# Refining a minibinder against a bacterial DUF4265 protein

The starting design was a 63-residue minibinder that laid one strand alongside a strand of its target, a bacterial DUF4265 domain-containing protein. The structures and binding changes described here were predicted by computation, not observed.

Target sequence: MSEEGLVKVCVELPNHWAINSETFWASPLGVDLYRLENVPFFAYGLSYLDIVRATRGADGILQIQEVVEPSGHRTYRVRFEITERERQEDLLMLLRPFGASLERADSRIVAVDLPPTSDHLGVFDQLDELEAAGYLIFETCQPRVDGSFDDAPDEEESRPPTSADGAGE

Starting binder: RYDIIGTVDYEGRFYYAVRLRYPDGSWGLILVVPREDMSFDYSPEEREEYEELYEEILFRRRQ

This is the structural model for those sequences.
């Protein structure tokens, strides 16, 4: 995609154990509204094609304040434990019948984009099975803290696990 | 070419998370590179190291 007409919007992630911020490309829609044009690689609670409100801080950087209109997309982030590309691609093909789109981020990391029409629970179950078999690990991008795009603070790590999986991190 | 997608503090050192761009306009791989080494001209060993840093910061090992 050409960057013509796109701007950068940013989210601060002070509770993340290593990353401080993430920047997205976004289409301006007017009146402080922007549509995200890439998947989240670190943040939670932000999705491809979400419409967000963002405003410039004192440094001139557009800072994401809130999601105004969720797109319905979800992102699962996968890290393969196996290194052979052909084997990785064979496993990824298992996700395509559920409607998943794939975006490789490096030799082991793939972002799985799930349009609102996809069978996201089918993809989750498939990834969970592959994780149990030792081929990969994965995480969802569901919010960790209500109203925040950041990772959970250490005190909140005591929250009980849910049916979603080991993502209780 | 590359695009900065985030900043990283890891083990007392400052890095950028960057995403490469291919000539056809598609997005390439993500690397986590030290601030002082912002070149496109990495050796294969440096490239692998910076890919591994991205993988390490994204997925802290869980047990």
């Amino acid at each position: 995609m050409s960057e013509e007409g796109l701007v950068k919007v940013c989210v601060e992630l002070p509770n993340h154990w290593a990353i401080n911020s993430e920047t997205f490309w976004a289409s301006p829609l007017g009146v402080d509204l922007y549509r995200l044009e890439n998947v989240p690689f670190f943040a939670y609670g932000l999705s491809y094609l979400d419409i967000v409100r963002a405003t410039r801080g004192a440094d001139g950087i557009l800072q994401i304040q809130e999601v105004v209109e969720p797109s319905g997309h979800r992102t699962y982030r996968v890290r393969f434990e196996i290194t052979e590309r052909e084997r990785q691609e064979d496993l990824l093909m298992l996700l395509r019948p559920f409607g998943a789109s794939l975006e490789r981020a490096d030799s082991r990391i793939v972002a799985v984009d799930l349009p609102p029409t996809s069978d996201h629970l089918g993809v989750f179950d498939q990834l969970d099975e592959l994780e149990a078999a030792g081929y990969l690990i994965f995480e969802t991008c569901q919010p960790r803290v209500d109203g925040s795009f950041d990772d959970a603070p250490d005190e909140e790590e005591s929250r009980p696990p849910t049916s979603a999986d080991g993502a209780g991190e | 070419r590359y695009d900065i997608i985030g900043t990283v503090d890891y083990e007392g050192r400052f890095y950028y998370a960057v995403r490469l761009r291919y000539p056809d306009g598609s997005w390439g791989l993500i690397l986590v590179v030290p601030r002082e080494d912002m070149s496109f001209d990495y050796s294969p060993e440096e490239r692998e190291e910076y890919e591994e840093l991205y993988e390490e910061i994204l997925f802290r090992r869980r047990q």

The binder's Ile5, Thr7 and Asp9 made backbone hydrogen bonds with the target's Thr23, Asn20 and Ala18. Binder Arg19 formed a salt bridge with target Glu103, and binder Ile30 rested against target Phe41 and Ala105. The binder's helix and tail covered the target's Trp17, Phe42 and Ile109.

## Design 1

It was through p.Ile4Val and p.Arg21Met that the binder was modified, and its predicted affinity held steady. Val4, in the first strand, kept the backbone bond to target Lys8 and added another to target Thr23. Met21, in the second, gave up a salt bridge with target Glu3, apparently at little cost. Neither mutation was kept.

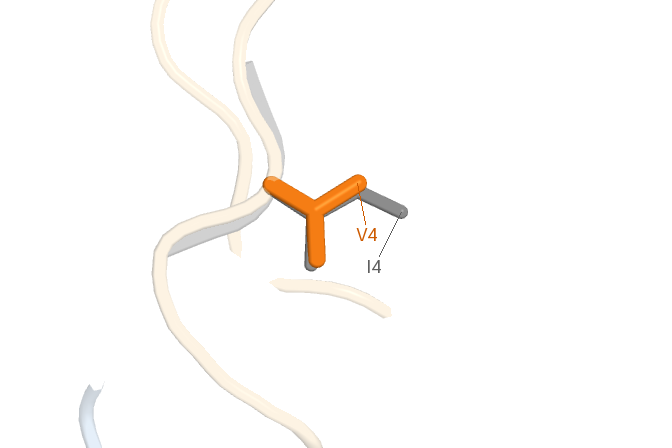
The p.Ile4Val site, with the old side chain gray and the new one orange; target residues, blue in these close-ups, are too distant to appear. These views use one predicted model apiece and draw its polar contacts as dashes; the text goes by what most predictions agree on, which may be fewer bonds.

## Design 2

Should the binder carry p.Asp9Met and p.Glu55Arg, the model predicted, its affinity would stay about the same. Met9 retained only a backbone bond to target Asn20. In the helix, Arg55 removed a like-charge pairing with target Asp106 but also lost the glutamate's contacts, so gain and loss may have cancelled. The pose shifted, and the starting design stayed in place.

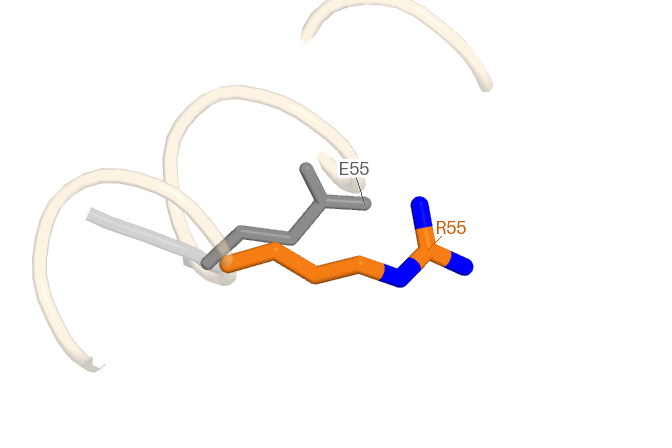
The p.Glu55Arg site, with the old binder laid onto the new pose and no target residue near enough to draw.

## Design 3

Once p.Arg1Gly, p.Gly6Ala and p.Asp9Thr were introduced, the design became a weaker binder in the prediction, and it was dropped. Arg1 had made no steady contact, Gly6 had only grazed the target strand, and Asp9 had bonded to target Ala18 and Asn20. The variant could not be placed reliably, leaving the cause unclear.

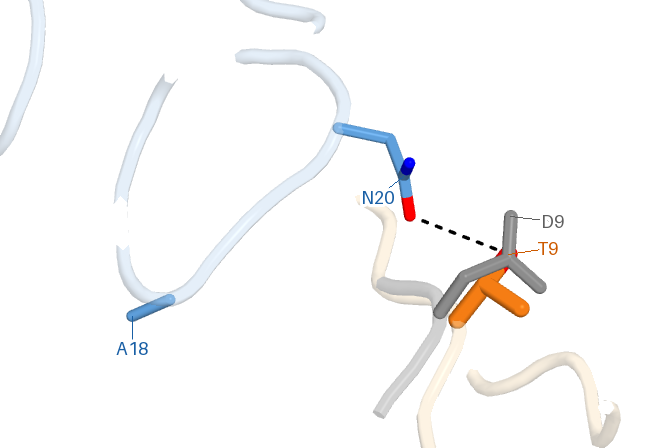
The p.Asp9Thr site with target Ala18 and Asn20.

## Design 4

Carrying p.Thr7Leu and p.Arg21Asp, the binder was predicted to attach less firmly and was set aside. Leucine lacks the hydroxyl that suited Thr7 to the target's polar Asn20 and Ser21, while Asp21 put an acid where arginine had paired with target Glu3. Either could have hurt, but no trustworthy pose emerged to confirm it.

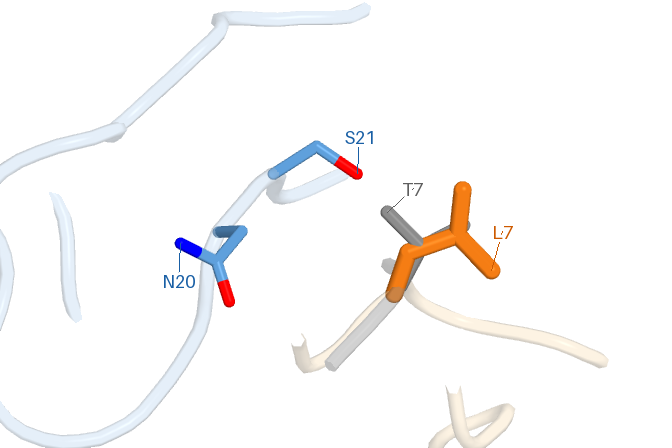
The p.Thr7Leu site with target Asn20 and Ser21.

## Design 5

With p.Asp9Thr and p.Leu29Asp, the modelled complex appeared more stable than the starting one, making this the best design so far. In the third strand, Leu29 had touched target Ala105 and Asp106; Asp29 stayed against Asp106 and formed a salt bridge with target Arg85 as the pose shifted. Thr9 kept only a backbone bond to target Asn20. The new charge pair may have helped, though the mutations were not separated.

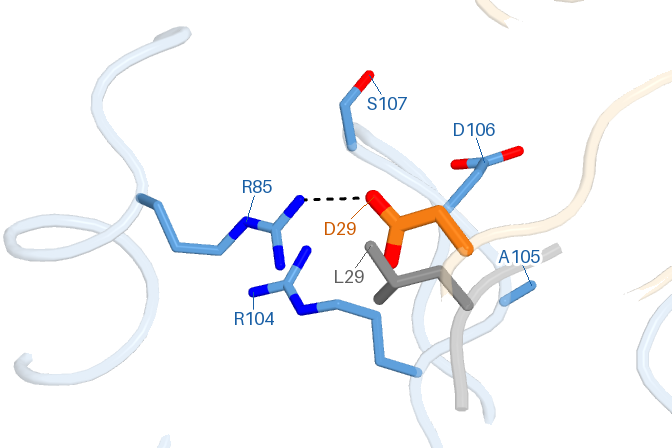
The p.Leu29Asp site with target Arg85, Ala105 and Asp106.

## Design 6

The binder was next modified through p.Arg19His, p.Asp29Lys and p.Ile30Leu, and its predicted affinity fell. The shorter His19 lost the salt bridge to target Glu103, and the positive Lys29 lost the one to target Arg85. Leu30 touched target Asp106 but gave up isoleucine's packing on target Phe42 and backbone bond to target Ala105. With several plausible causes of the decline, all three were discarded.

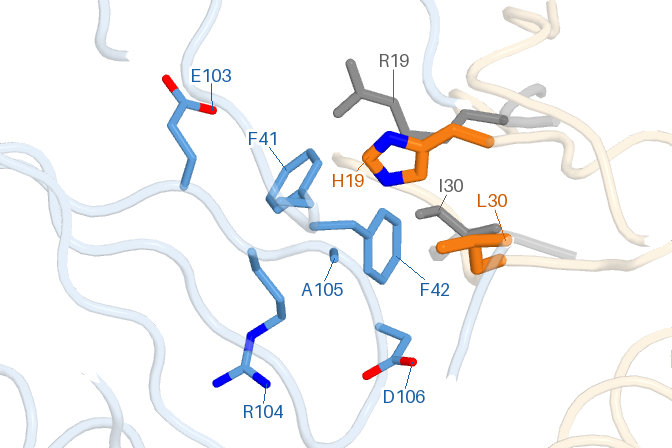
The p.Ile30Leu and p.Arg19His sites with target Phe41, Phe42, Glu103 and Ala105.

## Design 7

Given p.Tyr54Phe and p.Arg61Lys, the binder was expected to gain affinity, and both were carried forward. Tyr54, in the helix, had hydrogen-bonded to target Asp106. In a shifted pose, Phe54 nestled among the target's Phe42, Ala105, Asp106 and Ile109, a largely nonpolar patch that may prefer a ring without a hydroxyl. Lys61, in the tail, lost arginine's contacts with target Trp17 and Ala18, while binder Thr9 gained a backbone bond to that alanine.

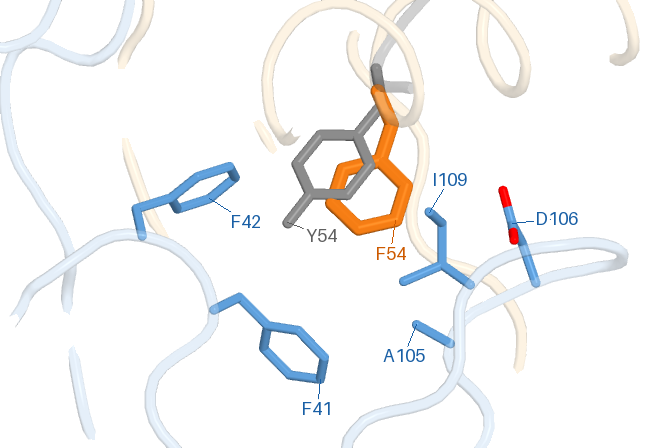
The p.Tyr54Phe site with target Phe42, Ala105, Asp106 and Ile109, the old binder laid onto the new pose.

## Design 8

Once p.Ser43Asp, p.Glu51Arg and p.Arg60Pro were introduced, predicted binding became much weaker, and Design 7 remained the parent. Loop position 43 had no steady contact either way. Arg51, in the helix, only brushed target Asp106 despite their opposite charges. Pro60 lost arginine's packing on target Trp17, and its rigid backbone may also have disturbed the tail.

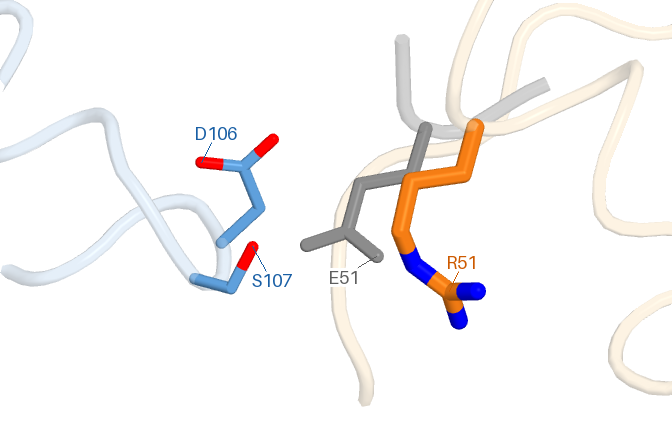
The p.Glu51Arg site with target Asp106 and Ser107.

## Design 9

Carrying p.Ile5Met, p.Ile30Arg and p.Leu58Glu, the binder was predicted to attach far less firmly and was not pursued. Met5 added packing on target Phe41 and Ala105. As the pose moved, Arg30 and Glu58 formed salt bridges with target Asp106 and Arg79, respectively. Both charges, however, replaced hydrophobic side chains, and Leu58 had covered target Phe42 and Ile109. The new bridges probably could not repay that loss.

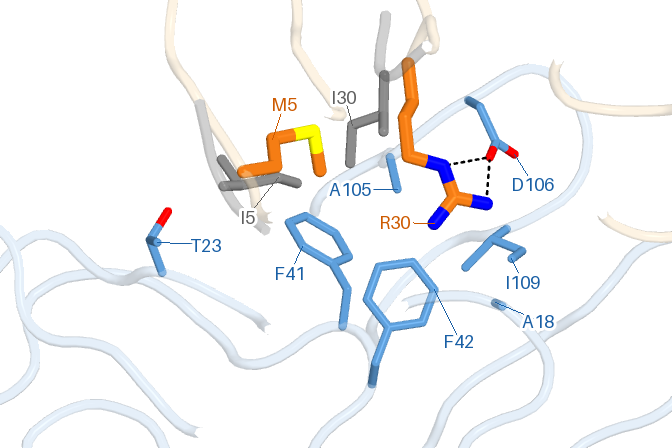
The p.Ile30Arg and p.Ile5Met sites with target Thr23, Phe41, Phe42, Ala105 and Asp106.

## Design 10

With p.Gly6Ala, p.Val8Ala and p.Glu11Lys, the computed complex appeared more stable than the best design so far, which it replaced. Ala6 set a methyl group against target Ile19 and Phe42, where glycine had offered none. The smaller Ala8 left target Ala18 but stayed on Ile19, and loop position 11 remained out of steady contact. The paired strands may have fitted more snugly; p.Gly6Ala had fared differently in Design 3, so context mattered.

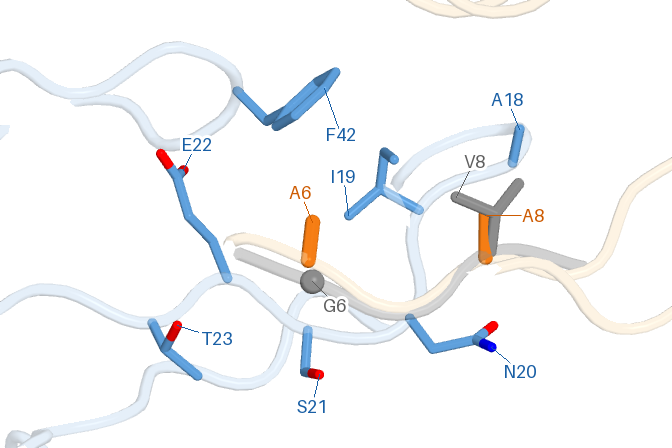
The p.Val8Ala and p.Gly6Ala sites with target Ala18, Ile19 and Phe42.

## Design 11

It was through p.Asp3Val, p.Ile4Pro and p.Glu56Tyr that the binder changed next, and its predicted affinity rose, so all three were kept. Val3 stayed against target Trp25 but gave up aspartate's hydrogen bond to it and salt bridge with target Lys8. Pro4 lost the backbone bonds to target Lys8 and Thr23. In the helix, Tyr56 packed against target Trp17, which glutamate had hardly reached. Better nonpolar cover of the tryptophans may have outweighed the polar losses.

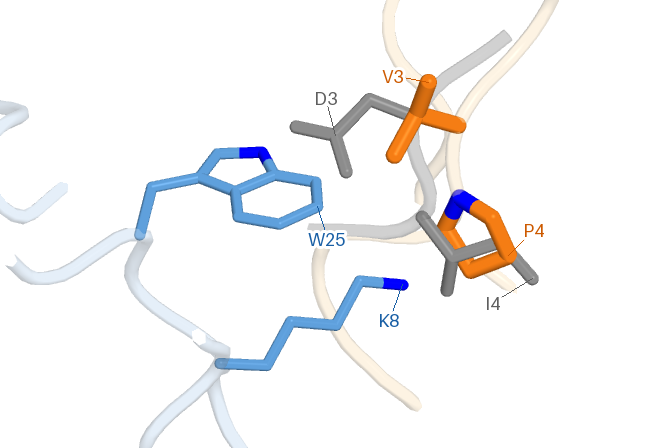
The p.Asp3Val and p.Ile4Pro sites with target Lys8 and Trp25.

## Design 12

Should the binder carry p.Glu55Tyr and p.Arg62Ile, the model predicted, its affinity would fall sharply, so neither was retained. Tyr55 hydrogen-bonded to target Asp106 and Ser107 but lost the salt bridge that Glu55 by then made with target Arg108. Ile62, in the tail, still touched target Ile137 but lost arginine's bonds to target Glu131 and Phe138. Binder Phe54 also left target Ala105, suggesting that the bulky tyrosine unsettled the helix.

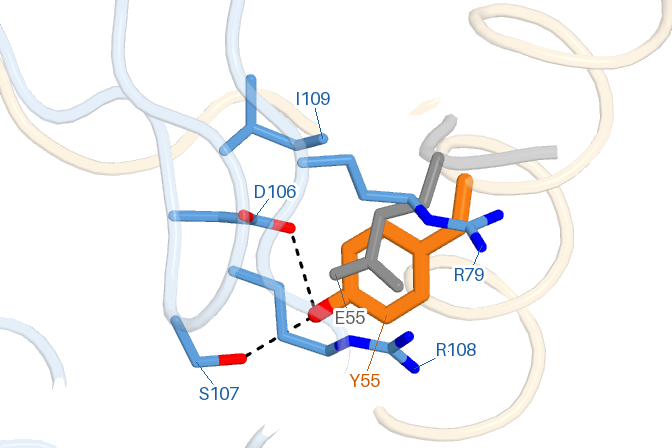
The p.Glu55Tyr site with target Asp106, Ser107, Arg108 and Ile109.

## Design 13

Once p.Glu55Met and p.Ile57Met were introduced, the design became a weaker predicted binder and was dropped. Met57 preserved isoleucine's contacts with target Trp17, Ala18 and Ile19. Met55 lay against target Arg79, Arg108 and Ile109 but could form no salt bridge. That loss could explain the decline and would fit Design 2, where Glu55 had no such bridge to lose.

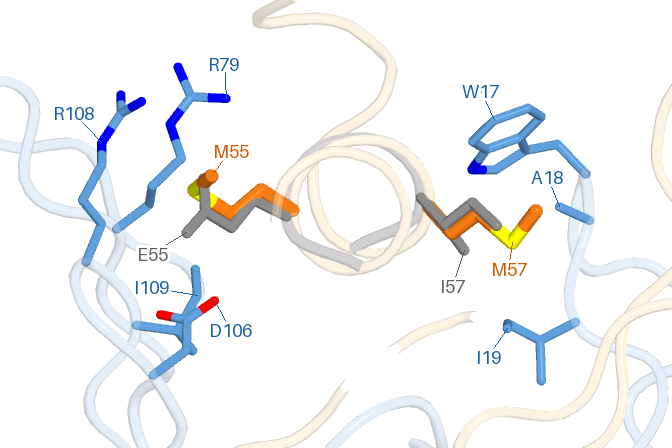
The p.Ile57Met and p.Glu55Met sites with target Trp17, Ile19, Arg108 and Ile109.

## Design 14

Carrying p.Phe14Pro and p.Glu52Arg, the binder was predicted to attach about as firmly as Design 11, which stayed the parent. Phe14, in the second strand, had only skimmed target Asn20, so proline sacrificed little contact. Arg52 reached from the helix to hydrogen-bond with target Ser107, a gain perhaps offset by repulsion from target Arg108.

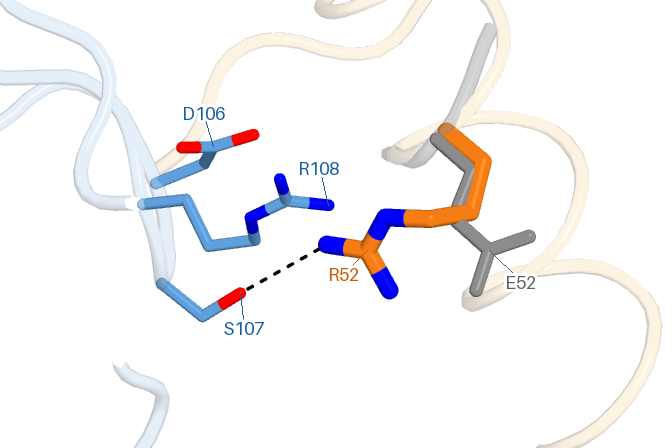
The p.Glu52Arg site with target Asp106, Ser107 and Arg108.

## Design 15

With p.Leu20Glu, p.Glu52Arg and p.Arg62Asn, the modelled complex appeared about as stable as the best design so far and did not replace it. Binder positions 20 and 52 made no steady contact before or after. Asn62 lost arginine's hold on target Glu131, Ile137 and Phe138, suggesting that these contacts were dispensable and could not alone explain Design 12.

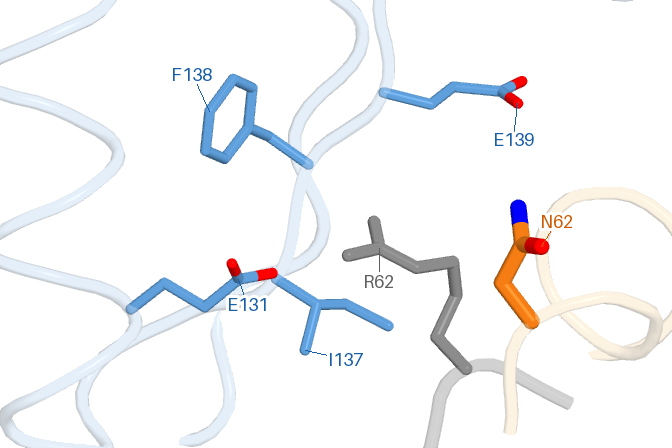
The p.Arg62Asn site with target Glu131, Ile137, Phe138 and Glu139.

## Design 16

The binder was then modified through p.Pro4Ala and p.Ala8Gly, and its predicted affinity fell, so both were rejected. Ala4, like proline, only grazed the target. Gly8 lost the packing on target Ile19 that both valine and alanine had supplied, and a hydrogen bond from binder Thr7 to target Ser21 disappeared. Both mutations also added flexibility, which may have loosened the strand.

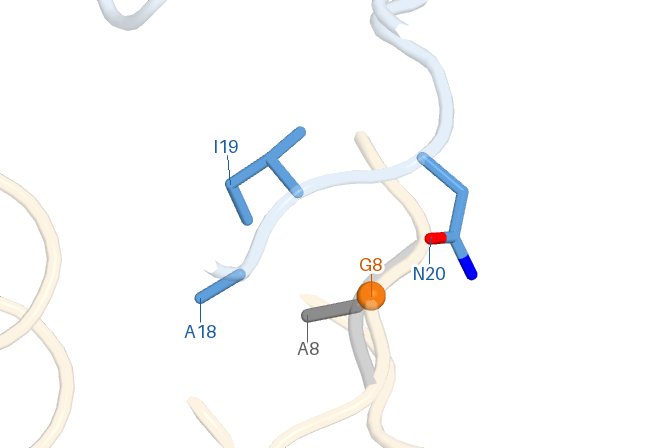
The p.Ala8Gly site with target Ala18, Ile19 and Asn20.

## Design 17

Given p.Arg19Tyr and p.Leu58Glu, the binder was expected to lose much of its affinity, and it went no further. Tyrosine could not reproduce Arg19's salt bridge with target Glu103, and glutamate again replaced the leucine covering target Phe42 and Ile109. The pose was too uncertain to interpret, so these explanations rest on chemistry and the echoes of Designs 6 and 9.

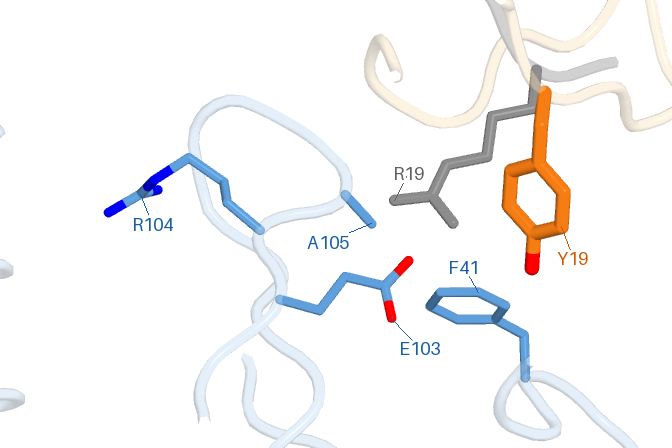
The p.Arg19Tyr site, laid onto the earlier design's pose, with target Phe41, Glu103 and Arg104.

## Design 18

Once p.Leu20Glu, p.Val32Ile and p.Arg60Asn were introduced, predicted binding was neither tighter nor weaker, and none was kept. Glu20 again stayed off the interface, and Ile32, in the third strand, only brushed target Ile19 and Phe42. Asn60 preserved the packing on target Trp17 that proline had lost, so that contact apparently needed no positive charge.

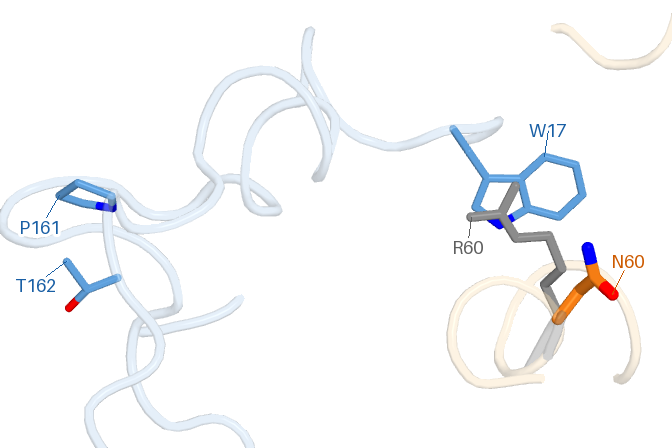
The p.Arg60Asn site with target Trp17, Pro161 and Thr162.

## Design 19

Carrying p.Glu51Arg, p.Arg60Asn and p.Arg62Asn, the binder was predicted to attach less firmly and was set aside. Arg51 turned a like-charge pairing with target Asp106 into a salt bridge. Asn60 traded packing on target Trp17 for a backbone bond, and Asn62 lost arginine's contacts. Each asparagine had been tolerated in other company, which cast suspicion on Arg51 or on the combination, although arginine's own contacts revealed no fault.

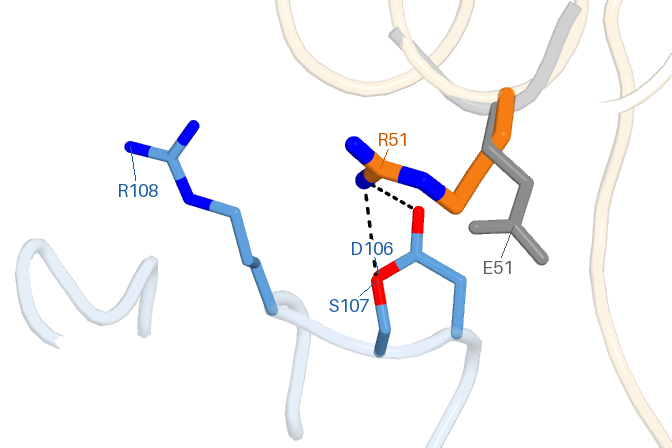
The p.Glu51Arg site with target Asp106, Ser107 and Arg108.

## What this target wants from a binder

Design 11, which accumulated the mutations of Designs 5, 7, 10 and 11, was the best overall. It had a confidently modelled interface and was predicted to bind far better than the start.

Final binder: RYVPIATATYKGRFYYAVRLRYPDGSWGDILVVPREDMSFDYSPEEREEYEELFEYILFRKRQ

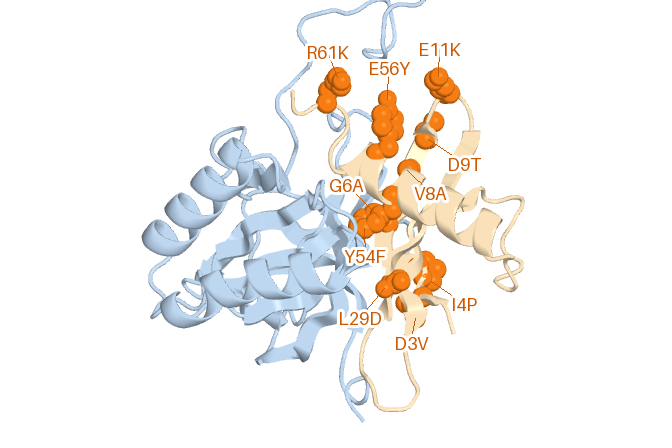
The final complex, with the target pale blue, the binder pale orange and the side chains that differ from the start as orange spheres.

The predictions favored a binder strand paired with the target's through positions 5, 7 and 9, with threonine at the latter two and small nonpolar side chains at 6 and 8 against target Ile19. They also favored hydrophobic cover: binder Ile30, Phe54 and Leu58 over the target's Phe41, Phe42, Ala105 and Ile109, binder Tyr56 and Ile57 on target Trp17, and binder Val3 on target Trp25. Binder Phe59, never varied, lay against target Arg77, Arg79 and Phe138. The preferred charge pairs joined binder Arg19 to target Glu103 and binder Glu55 to target Arg108.

Because mutations came in groups, single-position lessons remain inferences. The predictions disfavored designs with a charge at binder position 30 or 58, a replacement for Arg19, glycine at 8, proline at 60 or arginine at 51. An added salt bridge was no guarantee of better predicted binding, particularly when it cost nonpolar packing.